Tuning a minibinder against a Neisseria TPR repeat protein

The target is a TPR repeat protein from Neisseria, possibly just one domain of it.

Target sequence: MKLFKRMTAALVLSFALAAPASAMEGQDYLDALMAFNRGGLDRSIDYLYNLSDEGDDDAMYYIGHLYLSAKRYSDAIALFKGADKMGNNKATYWLAVVYMDKNFYDYNPAKAHRYLKKAAEQGLGAAMYHTALQLMDGIGTKPDPEKAKWWMKKAASIRNHFALEKMKEKKWQN

Starting binder: DDDDDDEEIEEIAEEAAEIEDEDDIYDFLEKYKNSKNFYKVYPIVIKGGSSKILEQYKDMSFKEVIDLIEDIVMDYALSR

A model of the two together, with the target as the first chain:
Amino acid sequence: MKLFKRMTAALVLSFALAAPASAMEGQDYLDALMAFNRGGLDRSIDYLYNLSDEGDDDAMYYIGHLYLSAKRYSDAIALFKGADKMGNNKATYWLAVVYMDKNFYDYNPAKAHRYLKKAAEQGLGAAMYHTALQLMDGIGTKPDPEKAKWWMKKAASIRNHFALEKMKEKKWQN
Amino acid sequence: DDDDDDEEIEEIAEEAAEIEDEDDIYDFLEKYKNSKNFYKVYPIVIKGGSSKILEQYKDMSFKEVIDLIEDIVMDYALSR
Repeated sequence: MKLFKRMTAALVLSFALAAPASAMEGQDYLDALMAFNRGGLDRSIDYLYNLSDEGDDDAMYYIGHLYLSAKRYSDAIALFKGADKMGNNKATYWLAVVYMDKNFYDYNPAKAHRYLKKAAEQGLGAAMYHTALQLMDGIGTKPDPEKAKWWMKKAASIRNHFALEKMKEKKWQN
Repeated sequence: DDDDDDEEIEEIAEEAAEIEDEDDIYDFLEKYKNSKNFYKVYPIVIKGGSSKILEQYKDMSFKEVIDLIEDIVMDYALSR
């Protein structure tokens, strides 16, 4: 009631100054992040599930993050897989993150590499950079330094910060 | 325990509120990249970093600013 109106009004005012019309579609997303800080995990999940009934891959992605913050790995993976199937390349990347987490009982670098490469092929710079590192070091894949160099150059070409630093360290021409 | 976690999370939130630009995000994440609470850093840095970065990058949409911050967080998520 009063608190709900204050939160909603404050969120709208905070972002109206920066937002074109397309950014207002993200307002429900920001509401969920703010509810996490004020109402805890369960309330944030309930809010996002109401949004996800409309097939919103961003809602699935953020519910996945809320589960991951609670170290609910299997629940997070289920939500990230849902968003991944809808083309959300950030969810694809975070599937790789979870399968690379040694605290996860199903730690699986090979599966992580496959998701990471998928996200890289979809144009995600962080995925390109880390695909290159895994190919260099043989993490989840057979080492392939030439393919690693190719992915690192591609990440640098879209200005990934760590790829640019790695190119200088290796003195690779771009 | 959980009390130690709460103290670190409060510290993370206080430092996130000091973020003014992209370089501050890198410095911040370098400090917390090995934290056991790293997965909680994500929503905190999104909230704490976006307001001042929106002022600096006023021709970017809210989603573009969130995407910028998320790209940096993702780089650190696998650097641990």

Every structure here, and every gain, loss or tie, is a computed estimate rather than a measurement.

1. The first variant carries Y42L and K47A, both in binder helix 3, and the predicted result is a gain in binding over the starting design. L42 keeps the tyrosine's packing on target H65 but gives up its hydrogen bond to Y61. Position 47 moves from target M34 to L11 as the binder shifts, and binder I46 picks up target Y29. The new placement may matter as much as either side chain. This variant becomes the incumbent, the design on which further mutations are made.

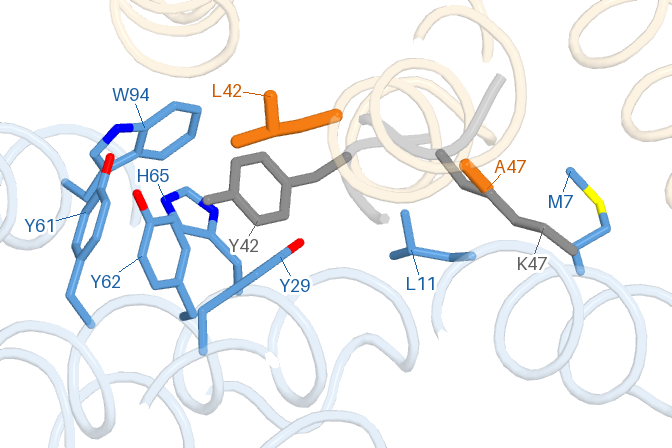
Y42L and K47A near target Y61, H65 and L11, with old side chains in gray, new ones in orange and target residues in blue. Only one of the repeated predictions is pictured each time, with dashes for its possible hydrogen bonds; the text counts only contacts that most of the models share.

2. As far as predicted binding goes, D6F, K36R and F62Y together are highly detrimental. F6 in helix 1 finds target F4, but loop residue 36 loses its backbone hydrogen bond to target K71, and position 62 in helix 4 slides from target F15 to A19. The binder moves, pulling L42 off target H65 and I46 off target Y29, which probably outweighs the new aromatic contact.

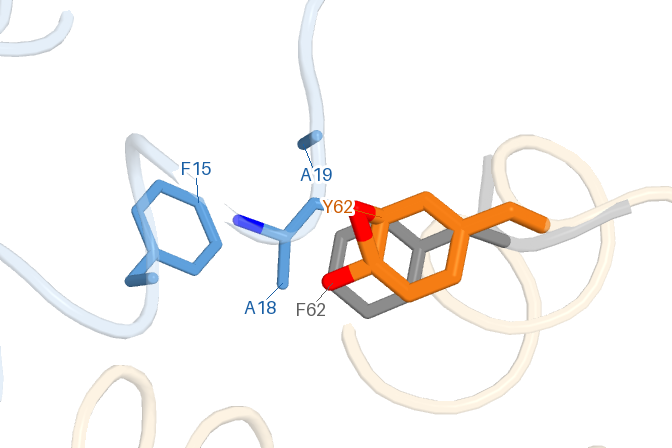
F62Y beside target F15, A18 and A19, with the old binder laid onto the new pose.

3. Next come E10D, Y26D, F62N and L78N, which are predicted to underperform the incumbent badly. No reliable complex emerges, so only the old contacts can be read. Binder E10 lay against target L3, Y26 against target H161 and F62 against target F15. Binder L78, in the C-terminal loop, sat among target Y93, V97, M100, L116 and H130. Putting small polar groups in place of so much nonpolar surface is a plausible cause.

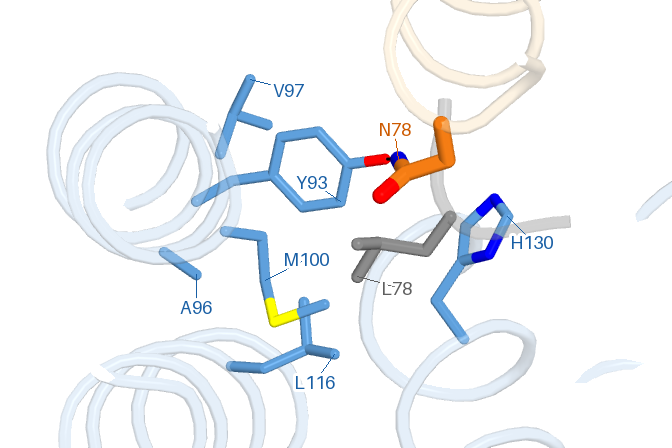
L78N with target Y93, V97, M100, L116 and H130.

4. Following K40R, L42R, P43D and D75N, the binder is predicted to bind more strongly. R40 keeps target S69, trades F4 for F36 and hydrogen bonds to N37. R42 still packs on target H65, now reaches W94, and hydrogen bonds to Y29 and H65. D43 leaves the proline's partner, target L66, for L33 and a hydrogen bond to S69. In helix 4, N75 retains the bonds to target H130 and N160. Arginine's long stem and polar tip seem well suited to these mixed aromatic and polar surfaces, though the credit belongs to the whole set. All four mutations carry forward.

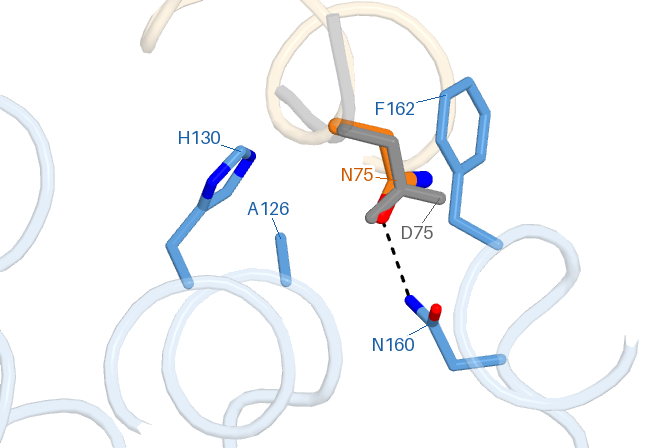
D75N among target A126, H130, N160 and F162.

5. Judged against the incumbent, R42P, I46L and Y76W confer greatly diminished predicted binding. P42 only grazes target W94 and loses arginine's hydrogen bonds, and proline may also distort helix 3. The binder shifts, L46 lands on target L13 instead of L33, and W76 fails to keep the tyrosine's hold on target F162.

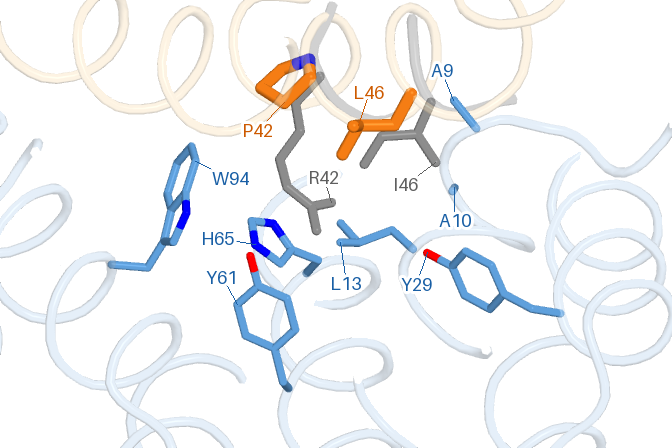
I46L and R42P with target L13, Y29, H65 and W94.

6. For the D67E, D71A and R80A variant, the computed result is rough parity with the incumbent, which stays. E67 preserves the salt bridge to target K90, while A71 gives its own up. Terminal R80 was only brushing target I139, and alanine has no steady partner. With binder positions 67 and 70 still acidic, D71 appears dispensable.

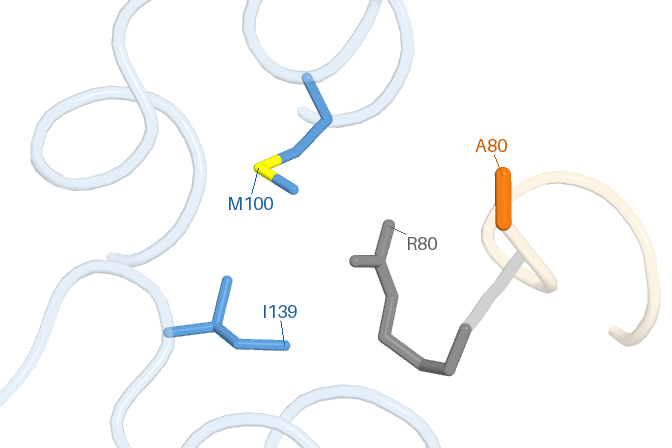
R80A near target M100 and I139.

7. For modelled binding, S50M, V73A, M74F and R80N are very damaging. M50 touches target L30 as serine did, and N80 loses only a faint contact. In helix 4, A73 no longer reaches target W94. F74 keeps methionine's contacts with target K90, Y93, W94 and L124 and adds A126. A rigid ring may fit poorly there, but the contacts do not clearly explain so large a drop.

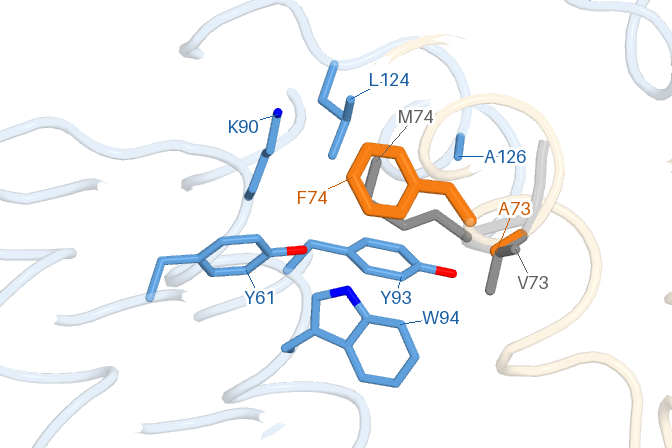
M74F and V73A against target K90, Y93, W94, L124 and A126.

8. The helix 3 set R40M, I44V and S50H is predicted to fall far behind the incumbent. M40 abandons target F36, S69 and the N37 hydrogen bond for M7, which V44 also meets, and H50 loses target L30. The binder shifts so that helix 1 touches the target's N-terminal stretch, while binder I66 comes off target G26 and L30. The new contacts look like a poor substitute.

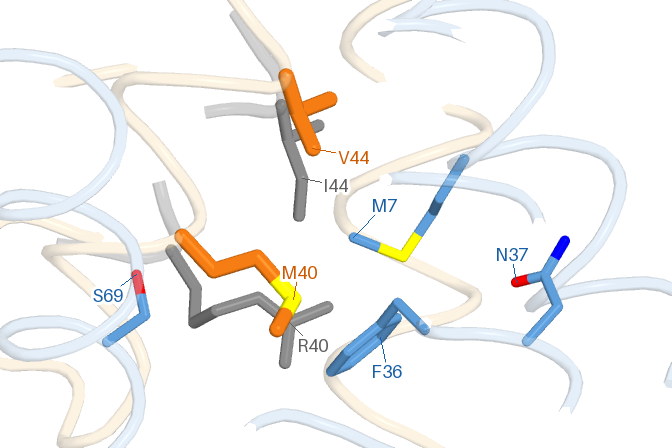
R40M and I44V with target M7, F36, N37 and S69.

9. After D4N, Y26M and K63L, the binder is expected to bind more weakly. Position 4 has no steady partner either way. In helix 2, M26 barely reaches target H161, where the tyrosine ring packed, and in helix 4, L63 cannot form lysine's salt bridge to target D58. Binder R40 also loses target F36 and N37. Any of these losses could contribute.

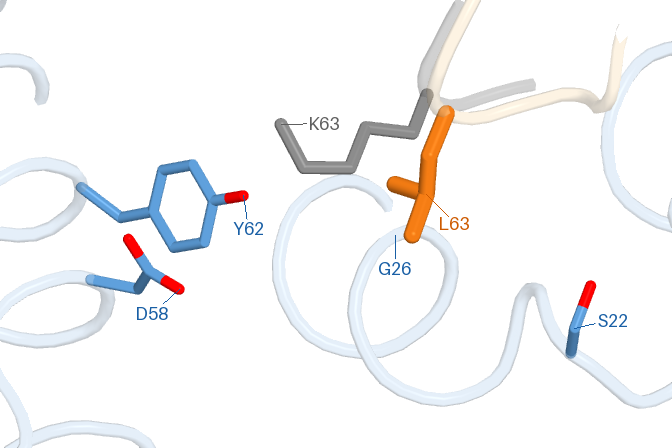
K63L near target S22, G26, D58 and Y62.

10. Compared with the incumbent, D6E, A47L and F62L confer improved predicted binding. Position 6 stays clear of the target, and L62 covers target G26, Q27 and L30 just as phenylalanine did. The visible change is at binder 47: alanine only skimmed the target, whereas leucine packs against L30, L33 and M34. Filling that hydrophobic patch is the likeliest explanation, although the mutation is not tested alone. This variant is the new incumbent.

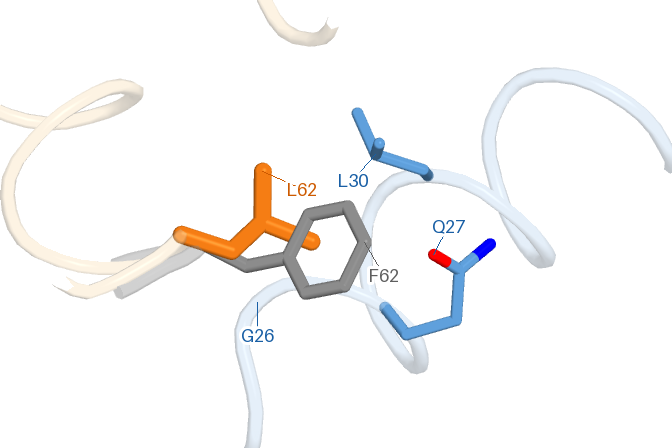
F62L against target G26, Q27 and L30.

11. With I25V and E70D, the predicted result is about level with the incumbent, so neither is kept. Binder position 25 makes no steady target contact. In helix 4, D70 still packs on target Y61 and hydrogen bonds to it, but the shorter acid misses the salt bridge to K90. Binder D67 and D71 may make up for that.

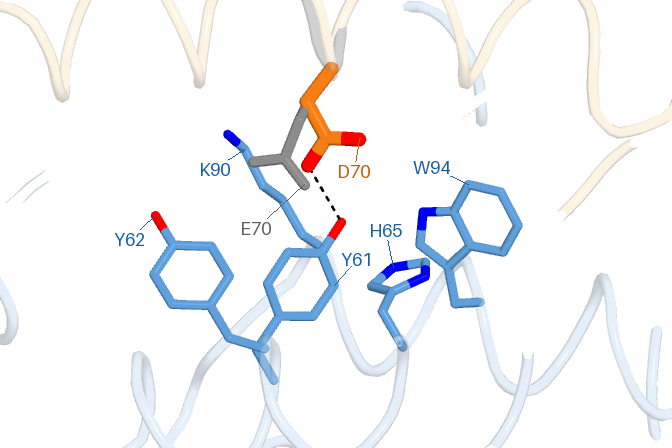
E70D with target Y61, H65 and K90.

12. In terms of predicted binding, E30Y, L47V, E70L and Y76L are severely detrimental. Y30 and L76 both lose touch with target F162, and the shorter V47 keeps only L33 of the hydrophobic patch. L70 packs on target Y61, Y62 and H65 but can form neither the Y61 hydrogen bond nor the K90 salt bridge. With several sites disturbed, no single cause stands out.

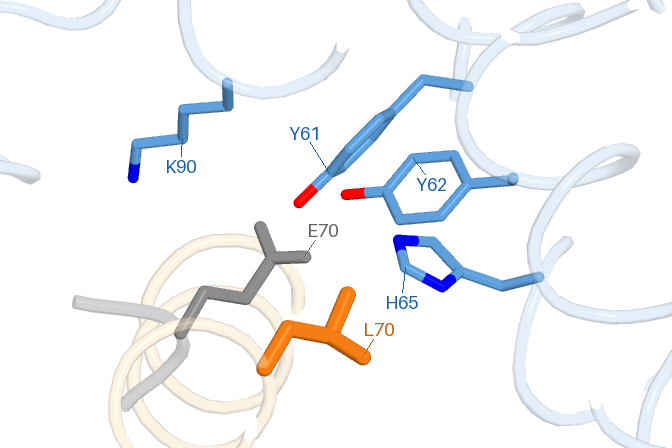
E70L among target Y61, Y62, H65 and K90.

13. The combination S51K, E70D and M74D roughly matches the incumbent in the prediction and is not adopted. K51 in helix 3 gains a hydrogen bond to target Q27, and D70 again holds Y61 without K90. D74 keeps the backbone hydrogen bond to target Y93 and swaps packing on W94 for a hydrogen bond, which may offset the lost nonpolar contact. Binder V73 also comes off target W94.

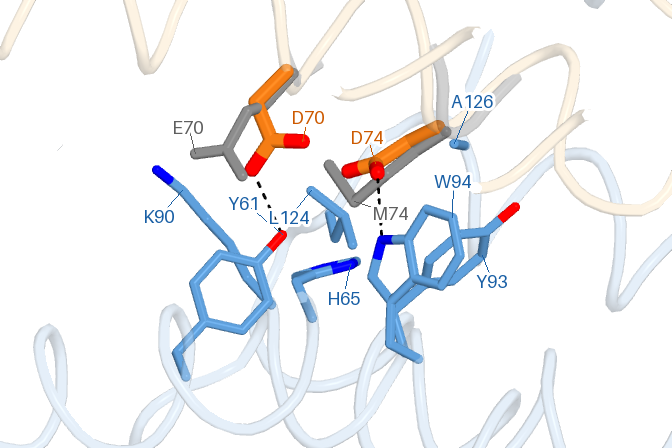
M74D and E70D with target Y61, K90, Y93 and W94.

14. Following just S51K and E70D, the binder is predicted to bind about as strongly as before, and the incumbent stays. This time K51 has no steady partner and D70 does reach target K90, so neither contact looks decisive. The previous variant differs only by M74D, which suggests that mutation is close to neutral here.

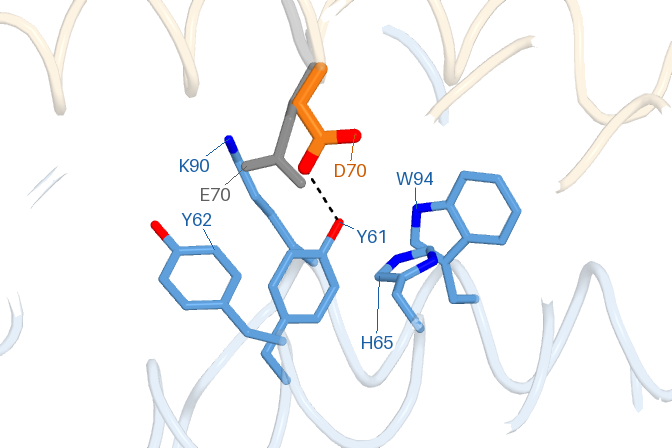
E70D beside target Y61, K90 and W94.

15. Set against the incumbent, Y39N, L47W, M74V and L78K give far poorer predicted binding, with no dependable pose to inspect. Binder Y39 in helix 3 had packed on target L68 and W94 and hydrogen bonded to D101. Binder L47 had covered the target L30 patch, and M74 had lain against target Y93 and W94. K78 would put a charge in the largely nonpolar pocket leucine filled. Any of these could be responsible.

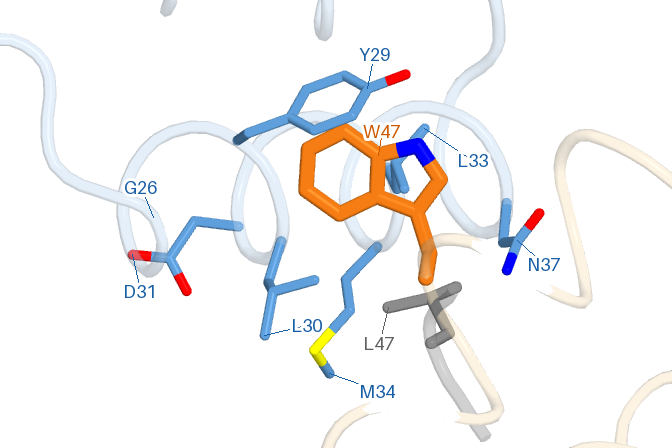
L47W near target L30, L33 and M34, with the variant laid onto the earlier design's pose.

16. For R42Y with D67L, the computed result is a large loss relative to the incumbent. Y42 still packs on target H65 and W94, but bonds to Y61 in place of Y29 and H65. L67 touches target K90 without pairing with its charge, and binder D71 loses its salt bridge too. Since losing D71 was tolerated earlier, the mutated positions are the likelier cause.

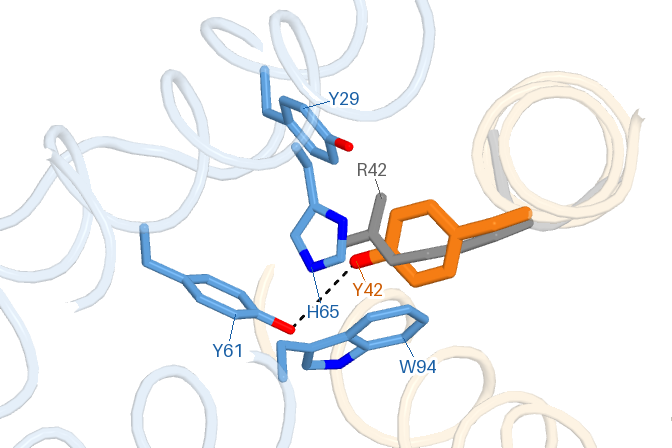
R42Y with target Y29, Y61, H65 and W94.

17. Where predicted binding is concerned, D67N and E70F are very harmful. Both remove an acid facing target K90, which N67 now only grazes. F70 packs among target Y29, Y62 and H65 and loses the Y61 hydrogen bond, while binder R42 is displaced from target Y29 and W94. Aromatic packing apparently cannot replace this polar network.

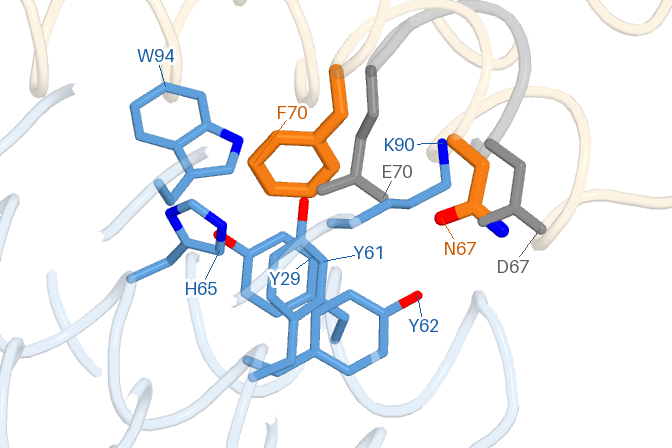
E70F and D67N with target Y29, Y61, Y62, H65 and K90.

18. The pair R42Y and L47W is predicted to trail the incumbent by a wide margin. Y42 retains only target W94 and makes no hydrogen bonds. W47 keeps target L30 and L33 and spreads onto F15, Y29 and Y62, but the binder shifts, taking D43 and I46 off target L33. Tryptophan may be too bulky for the original seating, though R42Y also features in variant 16.

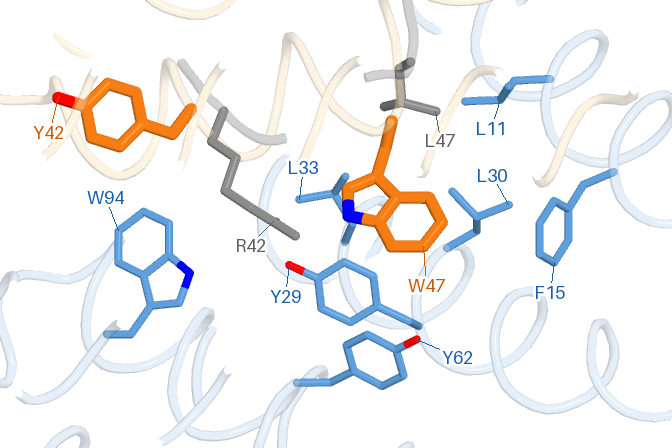
L47W and R42Y with target F15, Y29, L30, L33 and W94, the old binder laid onto the new pose.

The best design overall is variant 10, which differs from the start by D6E, K40R, Y42R, P43D, K47L, F62L and D75N. Its modelled interface is confident, and it is predicted to bind far better than the starting binder.

Final binder: DDDDDEEEIEEIAEEAAEIEDEDDIYDFLEKYKNSKNFYRVRDIVILGGSSKILEQYKDMSLKEVIDLIEDIVMNYALSR

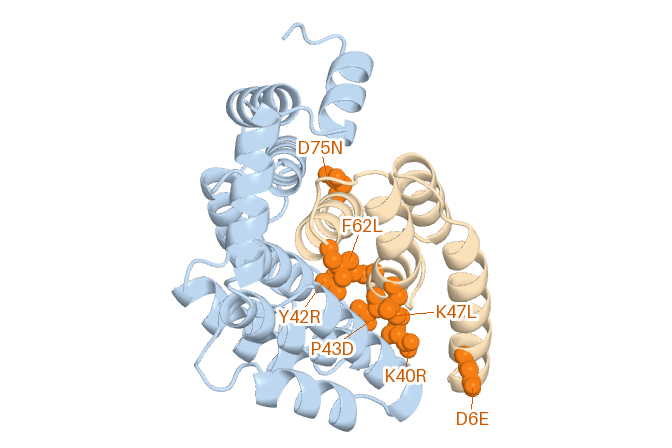
The whole final complex, with the target pale blue, the binder pale orange and side chains that differ from the start as orange spheres.

The predictions favor an interface carried by binder helices 3 and 4, with most of the evidence coming from grouped mutations. On helix 3, they favor arginine at 40 and 42, bonding to target N37, Y29 and H65, with D43 beside target S69 and Y39 against target L68 and W94. Medium aliphatic side chains at binder 46, 47, 62 and 66 suit the target surface from G26 to M34. On helix 4, they favor acids at 67 and 70, facing target K90 and Y61, where either aspartate or glutamate serves, and K63 opposite target D58. They also favor keeping binder L78 in its hydrophobic pocket, N75 by target H130 and N160, and Y26 and Y76 on target H161 and F162. Binder positions 25, 51, 71 and 80 look forgiving, and 74 accepts methionine or aspartate.

The changes to avoid, going by the same predictions, are uncharged residues at 67 or 70, polar residues at 78, proline or a return to tyrosine at 42, and valine or tryptophan at 47. Extra contacts that disturb the final binder's seating are not predicted to pay off.